# Side-chain swaps in a nanobody against an HTH OST-type domain protein

The target, an HTH OST-type domain-containing protein from Unionidae (possibly a single domain of it), has the sequence: MDKQLIKSMLRATLISSKEGLPPNKLLADYEELTGEPLPFKSLGFKSLKEFIESIPDVVEIRRNAAGEILLYAVADETNKHILKLVSNQKWRRARK

The starting binder, a 125-residue nanobody, has the sequence: QVQLVESGGGSVQAGGSLRLSCAASGTIFSIIRTGWFRQAPGKEREGVAALNWVDGDTYYADSVKGRFTVSLDNAKNTVYLQMNSLKPEDTALYYCAASLDWDGLRPIEERYNYWGQGTQVTVSA

Modelled complex:
């Protein structure tokens, strides 16, 4: 799986949550979406942190007041309406 | 908020084995690393092992490398420290601790946000 496809799957994973994801939750949700673990080590990164920092166009890192790390989707002009549309459709498809 | 509870301490003769458990509860997805520390009487607390929950990476102090193994059971949110070939020098109060920090693999006390109350390990000659 190439890096651009992985970045697209990460965008999809992150868009499904309006309240940023902790790193372990991102990994679990990515695997649920794609059927595969996020392969950051196969891409040559020693850690998830290094991989996430290499794609600031996809993922924004924040810390809350408790010091917890939360990962957010990055919106840009080319995907703003898609992010909004997917968020609305996810609500309508609601998990049982 | 993360709560940690250690168990599995006890007394054993040199050469024996023990497995310590550290059960985590609360906001467990916030945990990035778990570390094991120990404090022998009259000594400073030292880090002996660590596990990164996200990357799977582990660290062992030279004094325990090859004898201790740290692992995570995700289903139970429990970290284990398997201690084999125990020596009298391993006698200490053992603590588990959790870190919310991405950085660092070595278990350095100042990087750990939450601590258990400790479990005693005693190894007799």
């Amino acid at each position: 799986m190439d890096k651009q496809l992985i970045k697209s799957m990460l965008r999809a994973t992150l868009i499904s949550s309006k309240e940023g994801l902790p790193p372990n939750k991102l990994l679990a949700d990515y695997e649920e979406l794609t059927g595969e673990p996020l392969p950051f080590k196969s891409l040559g990164f020693k850690s998830l942190k290094e991989f996430i920092e290499s794609i600031p166009d996809v993922v924004e890192i924040r810390r809350n007041a408790a010091g917890e790390i939360l990962l957010y989707a990055v919106a840009d002009e080319t995907n703003k309406h898609i992010l909004k549309l997917v968020s609305n459709q996810k609500w309508r498809r609601a998990r049982k | 908020q993360v709560q940690l509870v250690e168990s599995g301490g006890g007394s054993v003769q040199a050469g024996g084995s023990l497995r310590l458990s550290c059960a985590a509860s609360g906001t467990i997805f916030s945990i990035i690393r778990t570390g094991w520390f120990r404090q022998a009487p009259g000594k400073e607390r030292e880090g002996v092992a660590a596990l990164n929950w996200v990357d799977g990476d582990t660290y062992y102090a030279d004094s325990v490398k090859g004898r201790f193994t740290v692992s995570l059971d995700n289903a139970k949110n429990t970290v284990y420290l398997q201690m084999n070939s125990l020596k009298p020098e391993d006698t200490a109060l053992y603590y588990c601790a959790a870190s919310l920090d991405w950085d660092g693999l070595r278990p350095i006390e100042e990087r750990y946000n939450y601590w258990g109350q400790g479990t005693q390990v005693t190894v007799s000659a």

The site on the target spans helix residues P23, N24, L27, F40, K41, L48, K49 and I52, strand residues I61, R63 and G67 to L71, and loop residues P22, K46, S47 and A66. Numbering is sequential along each chain and follows no antibody scheme.

All structures and binding effects here come from computational prediction, not laboratory measurement. Each candidate carries two swaps and is compared with the baseline, the best design up to that point, so neither swap can be judged alone.

## CDR1 and CDR2

Swap in T27V and D55G, and the nanobody is predicted to end up a weaker binder. Position 27 only grazes target E68 with either side chain. In CDR2, G55 keeps the backbone hydrogen bond to target K41, but loses the aspartate's contact with target S47 and its hydrogen bond to the L48 backbone. Those losses are the likelier cause, and the starting design remains the baseline.

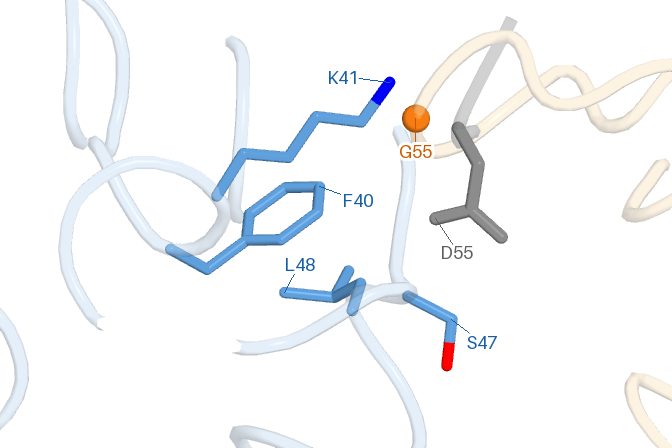
D55G beside target F40, K41, S47 and L48, with the old side chain in gray, the new in orange and the target in blue. These views use one predicted model apiece and draw its polar contacts as dashes; the discussion ignores those that don't recur across predictions.

In the S30F and I32L variant, predicted recognition of the target is improved over the baseline. S30 hydrogen-bonds to target E68, whereas F30 gives up that bond and lies against target P22, E68 and L70. L32 keeps the isoleucine's contact with target P23 and adds I69. Binder F29 trades packing against target N24 for a backbone hydrogen bond to it, and binder W102 gains target I52. Covering more nonpolar surface probably outweighs the lost serine bond. Both swaps are carried forward.

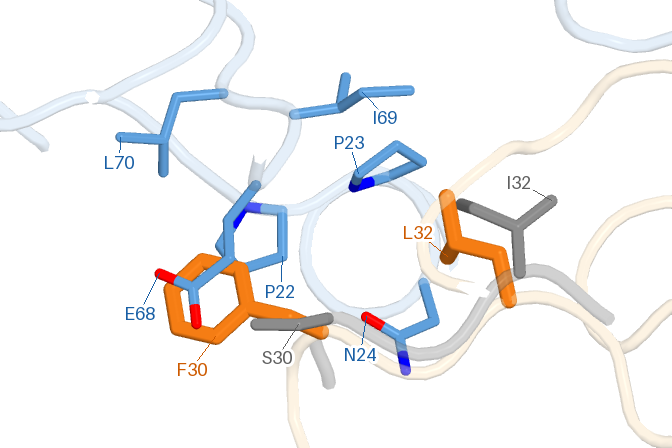
S30F and I32L among target P22, P23, N24, E68, I69 and L70.

In the presence of F29L and F30P, modelled binding appears diminished. L29 preserves the backbone bond to target N24, but P30 touches only E68, leaving P22 and L70. Binder L100 also loses target E68, and binder W102 loses target L71, suggesting that the disturbance spreads to CDR3.

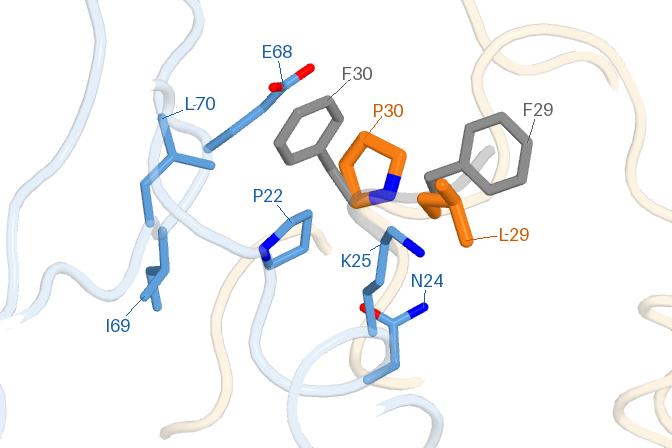
F29L and F30P near target P22, N24, E68 and L70.

F29T with D55I is computed to be a probable and severe impairment. No reliable binding mode emerges, so the new contacts are unknown. Isoleucine cannot reproduce the side-chain hydrogen bond from D55 to the target L48 backbone, which may contribute. The effect on the bond from position 29 to target N24 is unclear.

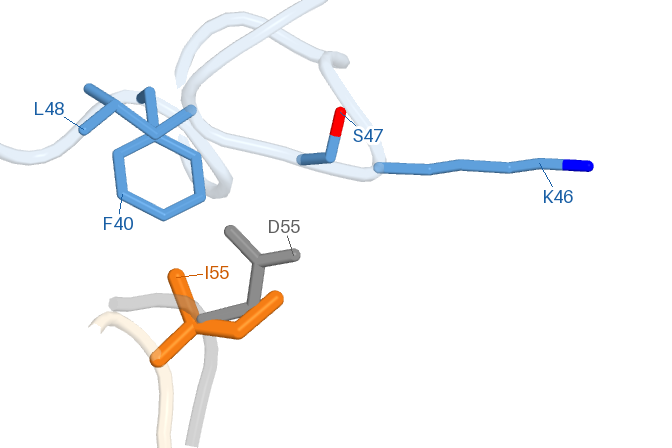
D55I beside target F40, K46, S47 and L48.

If the binder undergoes F30V and D57Q, its complex is expected to form much less readily. V30 retains target E68 but appears too short for P22 and L70. Neutral Q57 replaces the salt bridge to target K41 with a hydrogen bond to the K46 backbone. Nearby, binder D55 gains target F40 but loses its bond to L48, and the backbone bond to target N24 shifts from binder F29 to I31. The new contacts apparently do not compensate.

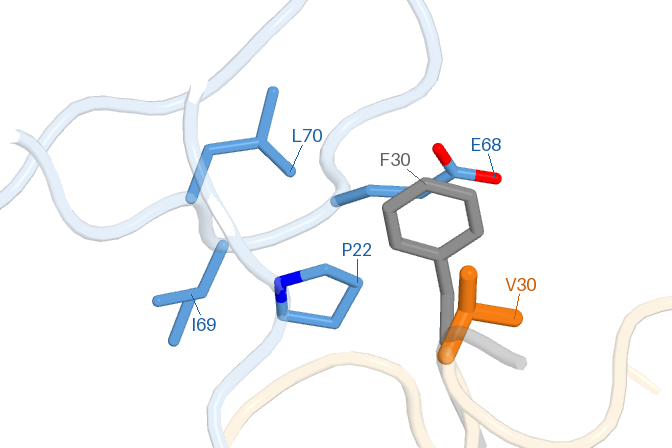
F30V facing target P22, E68, I69 and L70.

## CDR3 and its neighbouring loops

Swap in D57E and W102G, and the model predicts a far weaker binder that it cannot place with confidence. In the baseline, W102 rests against target P23, L48, K49, I52, I61, I69 and L71, a largely hydrophobic pocket that glycine would leave empty. E57 retains the charge that pairs D57 with target K41, so the missing indole ring is the likelier problem.

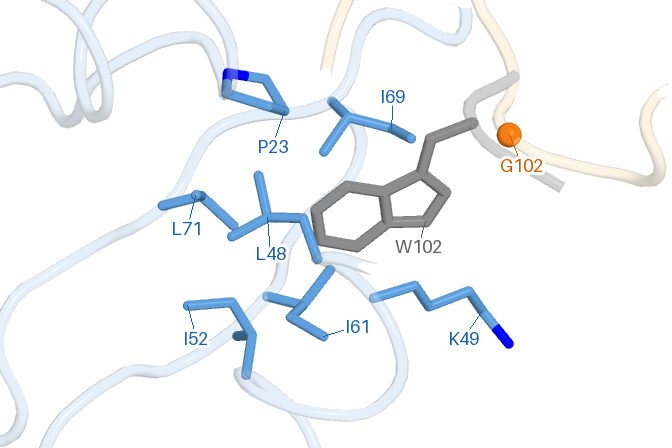
W102G laid onto the baseline pose, with target P23, L48, K49, I52, I61, I69 and L71.

In the F29P and F30L variant, predicted recognition is much poorer than in the baseline. P29 still makes the backbone bond to target N24, and L30 keeps P22 and E68 while losing L70. That modest change does not fully explain so large a drop, although proline may also constrain CDR1 unfavorably.

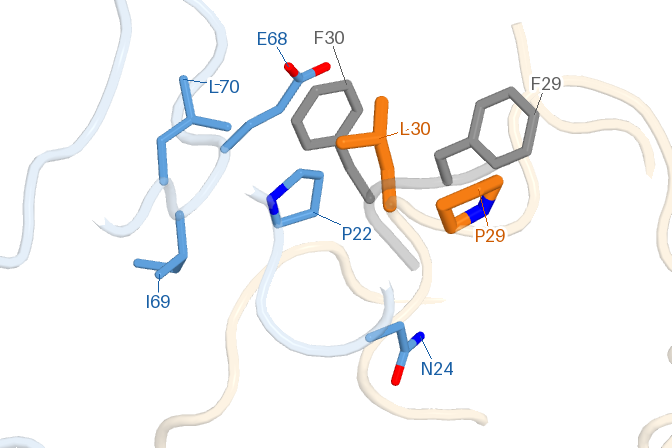
F29P and F30L near target P22, N24, E68 and L70.

In the presence of I28T and R111K, modelled binding appears enhanced. I28 in CDR1 has no persistent contact with the target, and the smaller, more polar T28 only brushes target N24. Position 111 in CDR3 makes no lasting contact as arginine or lysine. The contacts do not explain the gain. Both swaps join the baseline.

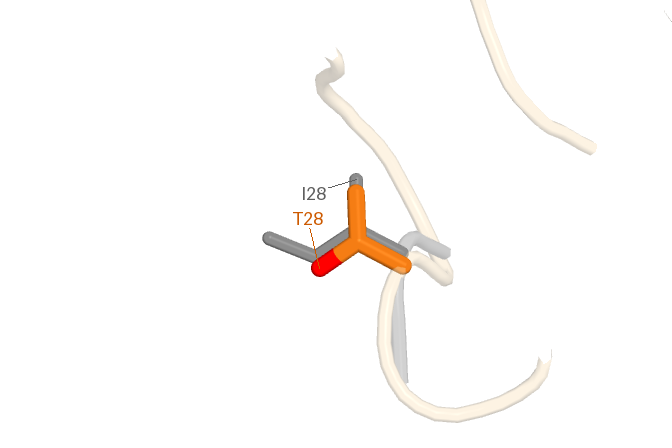
I28T, with no target residue close enough to be drawn.

T27V with D101N is predicted to be a large impairment. V27 loses the threonine's marginal contact with target E68. In CDR3, D101 forms a salt bridge with target R63, whereas N101, similar in shape but uncharged, scarcely reaches it. The missing charge pair is the more plausible cause.

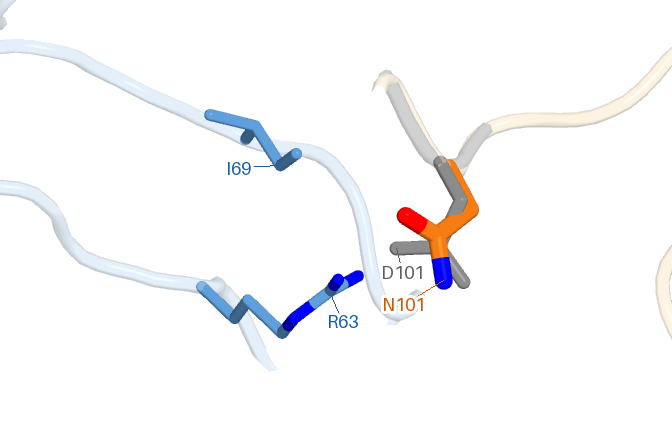
D101N beside target R63 and I69.

If the binder undergoes D55V and D57I, the complex is expected to form far less readily, and no dependable arrangement is found. The baseline aspartates supply the hydrogen bond to the target L48 backbone and the salt bridge to target K41. Branched hydrocarbon side chains can make neither, which suggests that this edge of the site needs polar partners.

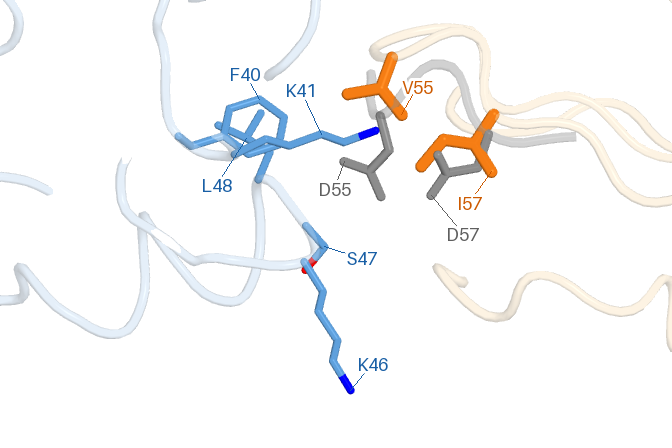
D55V and D57I laid onto the baseline pose, near target F40, K41, S47 and L48.

## The hydrophobic pocket and its rim

Swap in T27R and W102Y, and the predicted result is a weaker binder. R27 turns a glancing contact with target E68 into a salt bridge. Y102 keeps target P23, L48, K49 and I69 but no longer reaches I52, I61 or L71, and binder D103 loses its salt bridge to target K49. The smaller ring seems to fill the pocket only partly, and the new charge pair does not rescue the candidate.

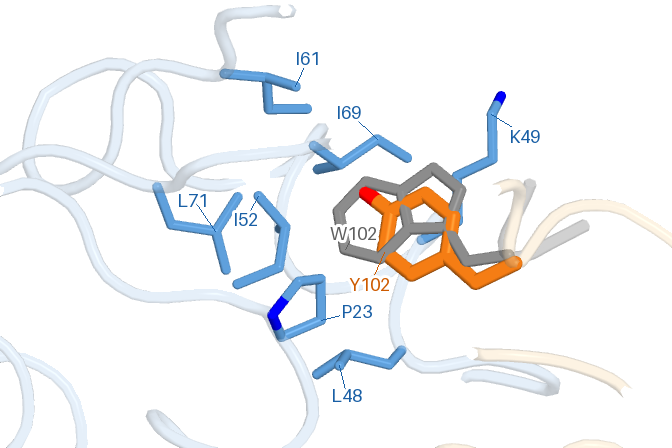
W102Y among target P23, L48, K49, I52, I61, I69 and L71.

In the L32F and V54Y variant, computed recognition is far poorer than in the baseline. F32 meets target P23 and I69, just as leucine does. Y54 keeps target L27 and L48 and adds F40, but gives up the valine's contacts with P23 and N24. Although binder F29 gains packing against target P22, N24 and K25, binder D55 loses its hold on target K41, S47 and L48. The bulky tyrosine may displace CDR2.

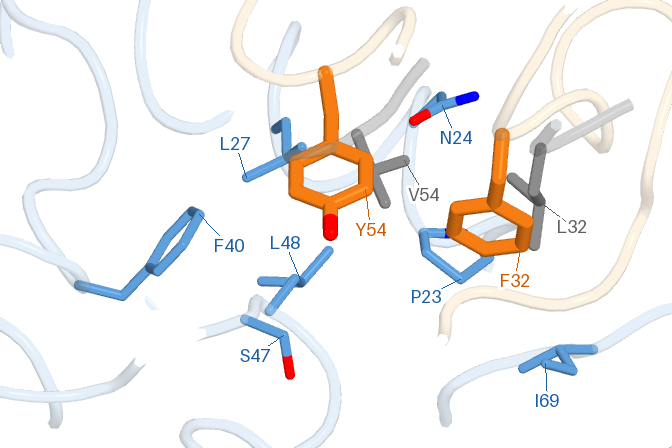
L32F and V54Y with target P23, N24, L27, F40, L48 and I69.

In the presence of V54Y and D103E, predicted binding appears greatly diminished. E103 preserves the aspartate's packing and salt bridge with target K49. Y54 again keeps target L27 and L48 while losing P23 and N24, and binder D55 suffers the same losses as before. This recurrence with a different partner swap strengthens the inference that tyrosine is too large here.

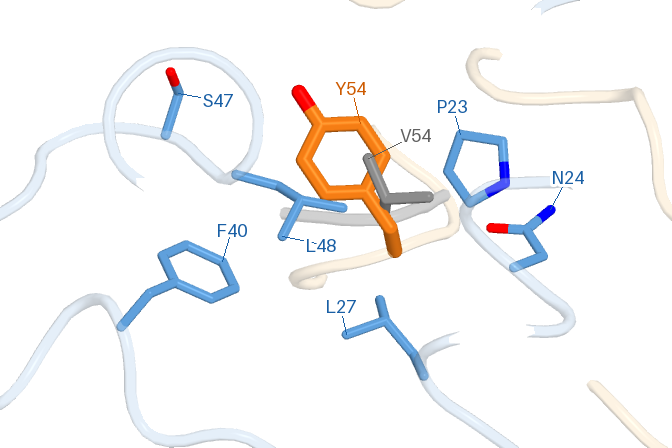
V54Y near target P23, N24, L27, F40, S47 and L48.

F29Y with W102L is, by prediction, a major impairment, and the model settles on no credible complex. The baseline's bond from F29 to target N24 uses the backbone, which tyrosine could in principle still offer. Leucine is hydrophobic but much smaller than tryptophan, and probably cannot span the pocket from target P23 to L71.

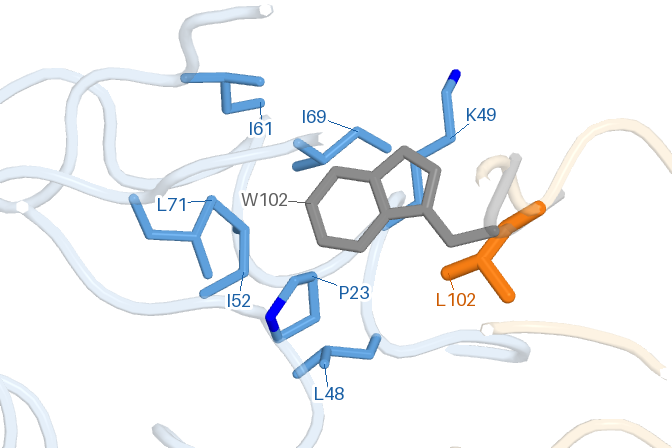
W102L laid onto the baseline pose, with target P23, L48, I52, I61, I69 and L71.

## The strand around target E68 and the adjoining pocket

If the binder undergoes F30T and L100D, the complex is expected to form much less readily, and its geometry becomes uncertain. Threonine lacks the broad ring that F30 lays across target P22, E68 and L70. L100 also rests against target E68, where an aspartate could bring like charges together.

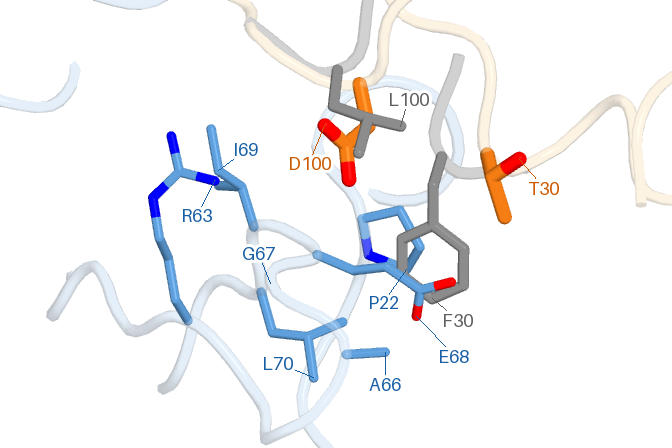
F30T and L100D near target P22, R63, E68 and L70.

Swap in F30R and W102Q, and the nanobody is modelled as a far weaker binder with no trustworthy docking position. Both aromatic rings give way to flexible polar side chains. Arginine could in principle pair with target E68, but it probably suits P22 and L70 poorly, and glutamine is an unlikely match for the pocket lined by target L48, I52 and I69.

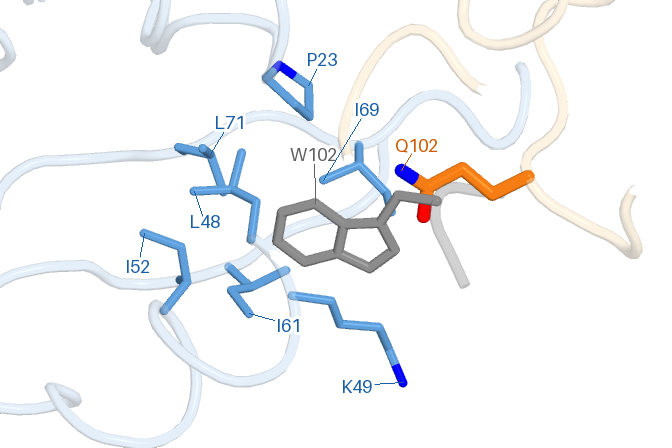
W102Q among target P23, L48, I52, I61, I69 and L71.

In the F30L and D103N variant, predicted recognition falls far below the baseline, again without a reliable placement. Leucine failed to reach target L70 in an earlier candidate, and asparagine lacks the charge for the salt bridge that D103 makes with target K49. Either loss could contribute.

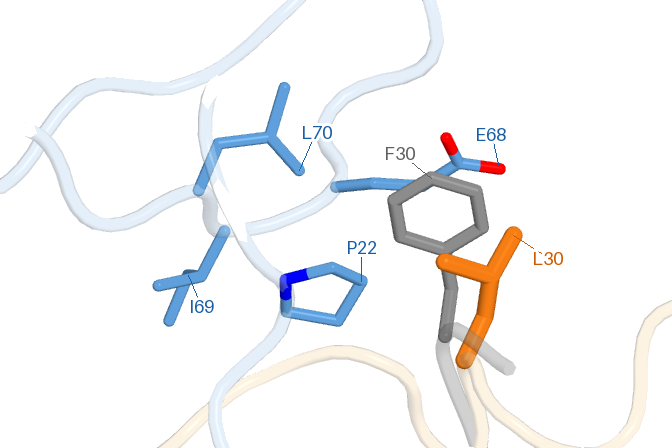
F30L facing target P22, E68, I69 and L70.

In the presence of I31L and L100N, computed binding appears diminished. L31 makes a backbone hydrogen bond to target N24, which I31 only skims, and N100 lies against target E68 as leucine does. These contacts do not account for the decline, and the baseline stands.

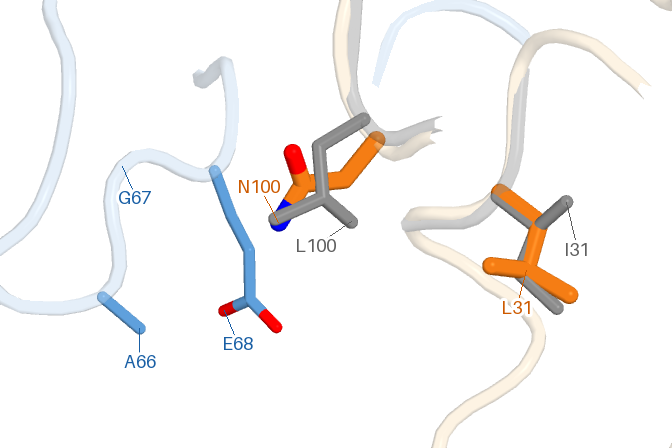
I31L and L100N, with target A66, G67 and E68.

## The resulting interface

The best design carries I28T, S30F, I32L and R111K. It is predicted to bind far better than the starting nanobody, with moderate confidence in the modelled interface. Its sequence is: QVQLVESGGGSVQAGGSLRLSCAASGTTFFILRTGWFRQAPGKEREGVAALNWVDGDTYYADSVKGRFTVSLDNAKNTVYLQMNSLKPEDTALYYCAASLDWDGLRPIEEKYNYWGQGTQVTVSA

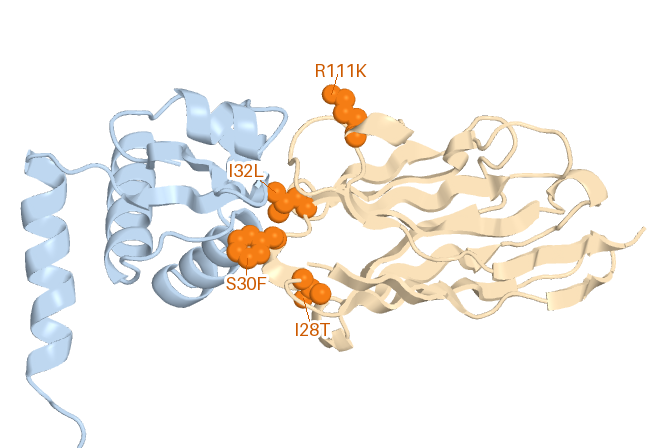
The whole final complex, with the target in pale blue, the binder in pale orange and side chains that differ from the start as orange spheres.

The predictions favor two aromatic anchors on the binder: W102 in the pocket formed by target P23, L48, K49, I52, I61, I69 and L71, and F30 across target P22, E68 and L70. Aliphatic residues support them, with L32 against target P23 and I69, a compact V54 between target P23 and L48, and L100 against target E68. At binder position 29, the contact with target N24 runs through the backbone, and no side-chain requirement is isolated.

Around this core, the predictions favor acidic binder residues: D57 for target K41, D101 for target R63, D103 for target K49, and D55 for hydrogen bonding to the target L48 backbone. They disfavor smaller or polar replacements for either aromatic anchor, tyrosine at binder position 54, and removal of these carboxylates, though each of these preferences is inferred from paired swaps.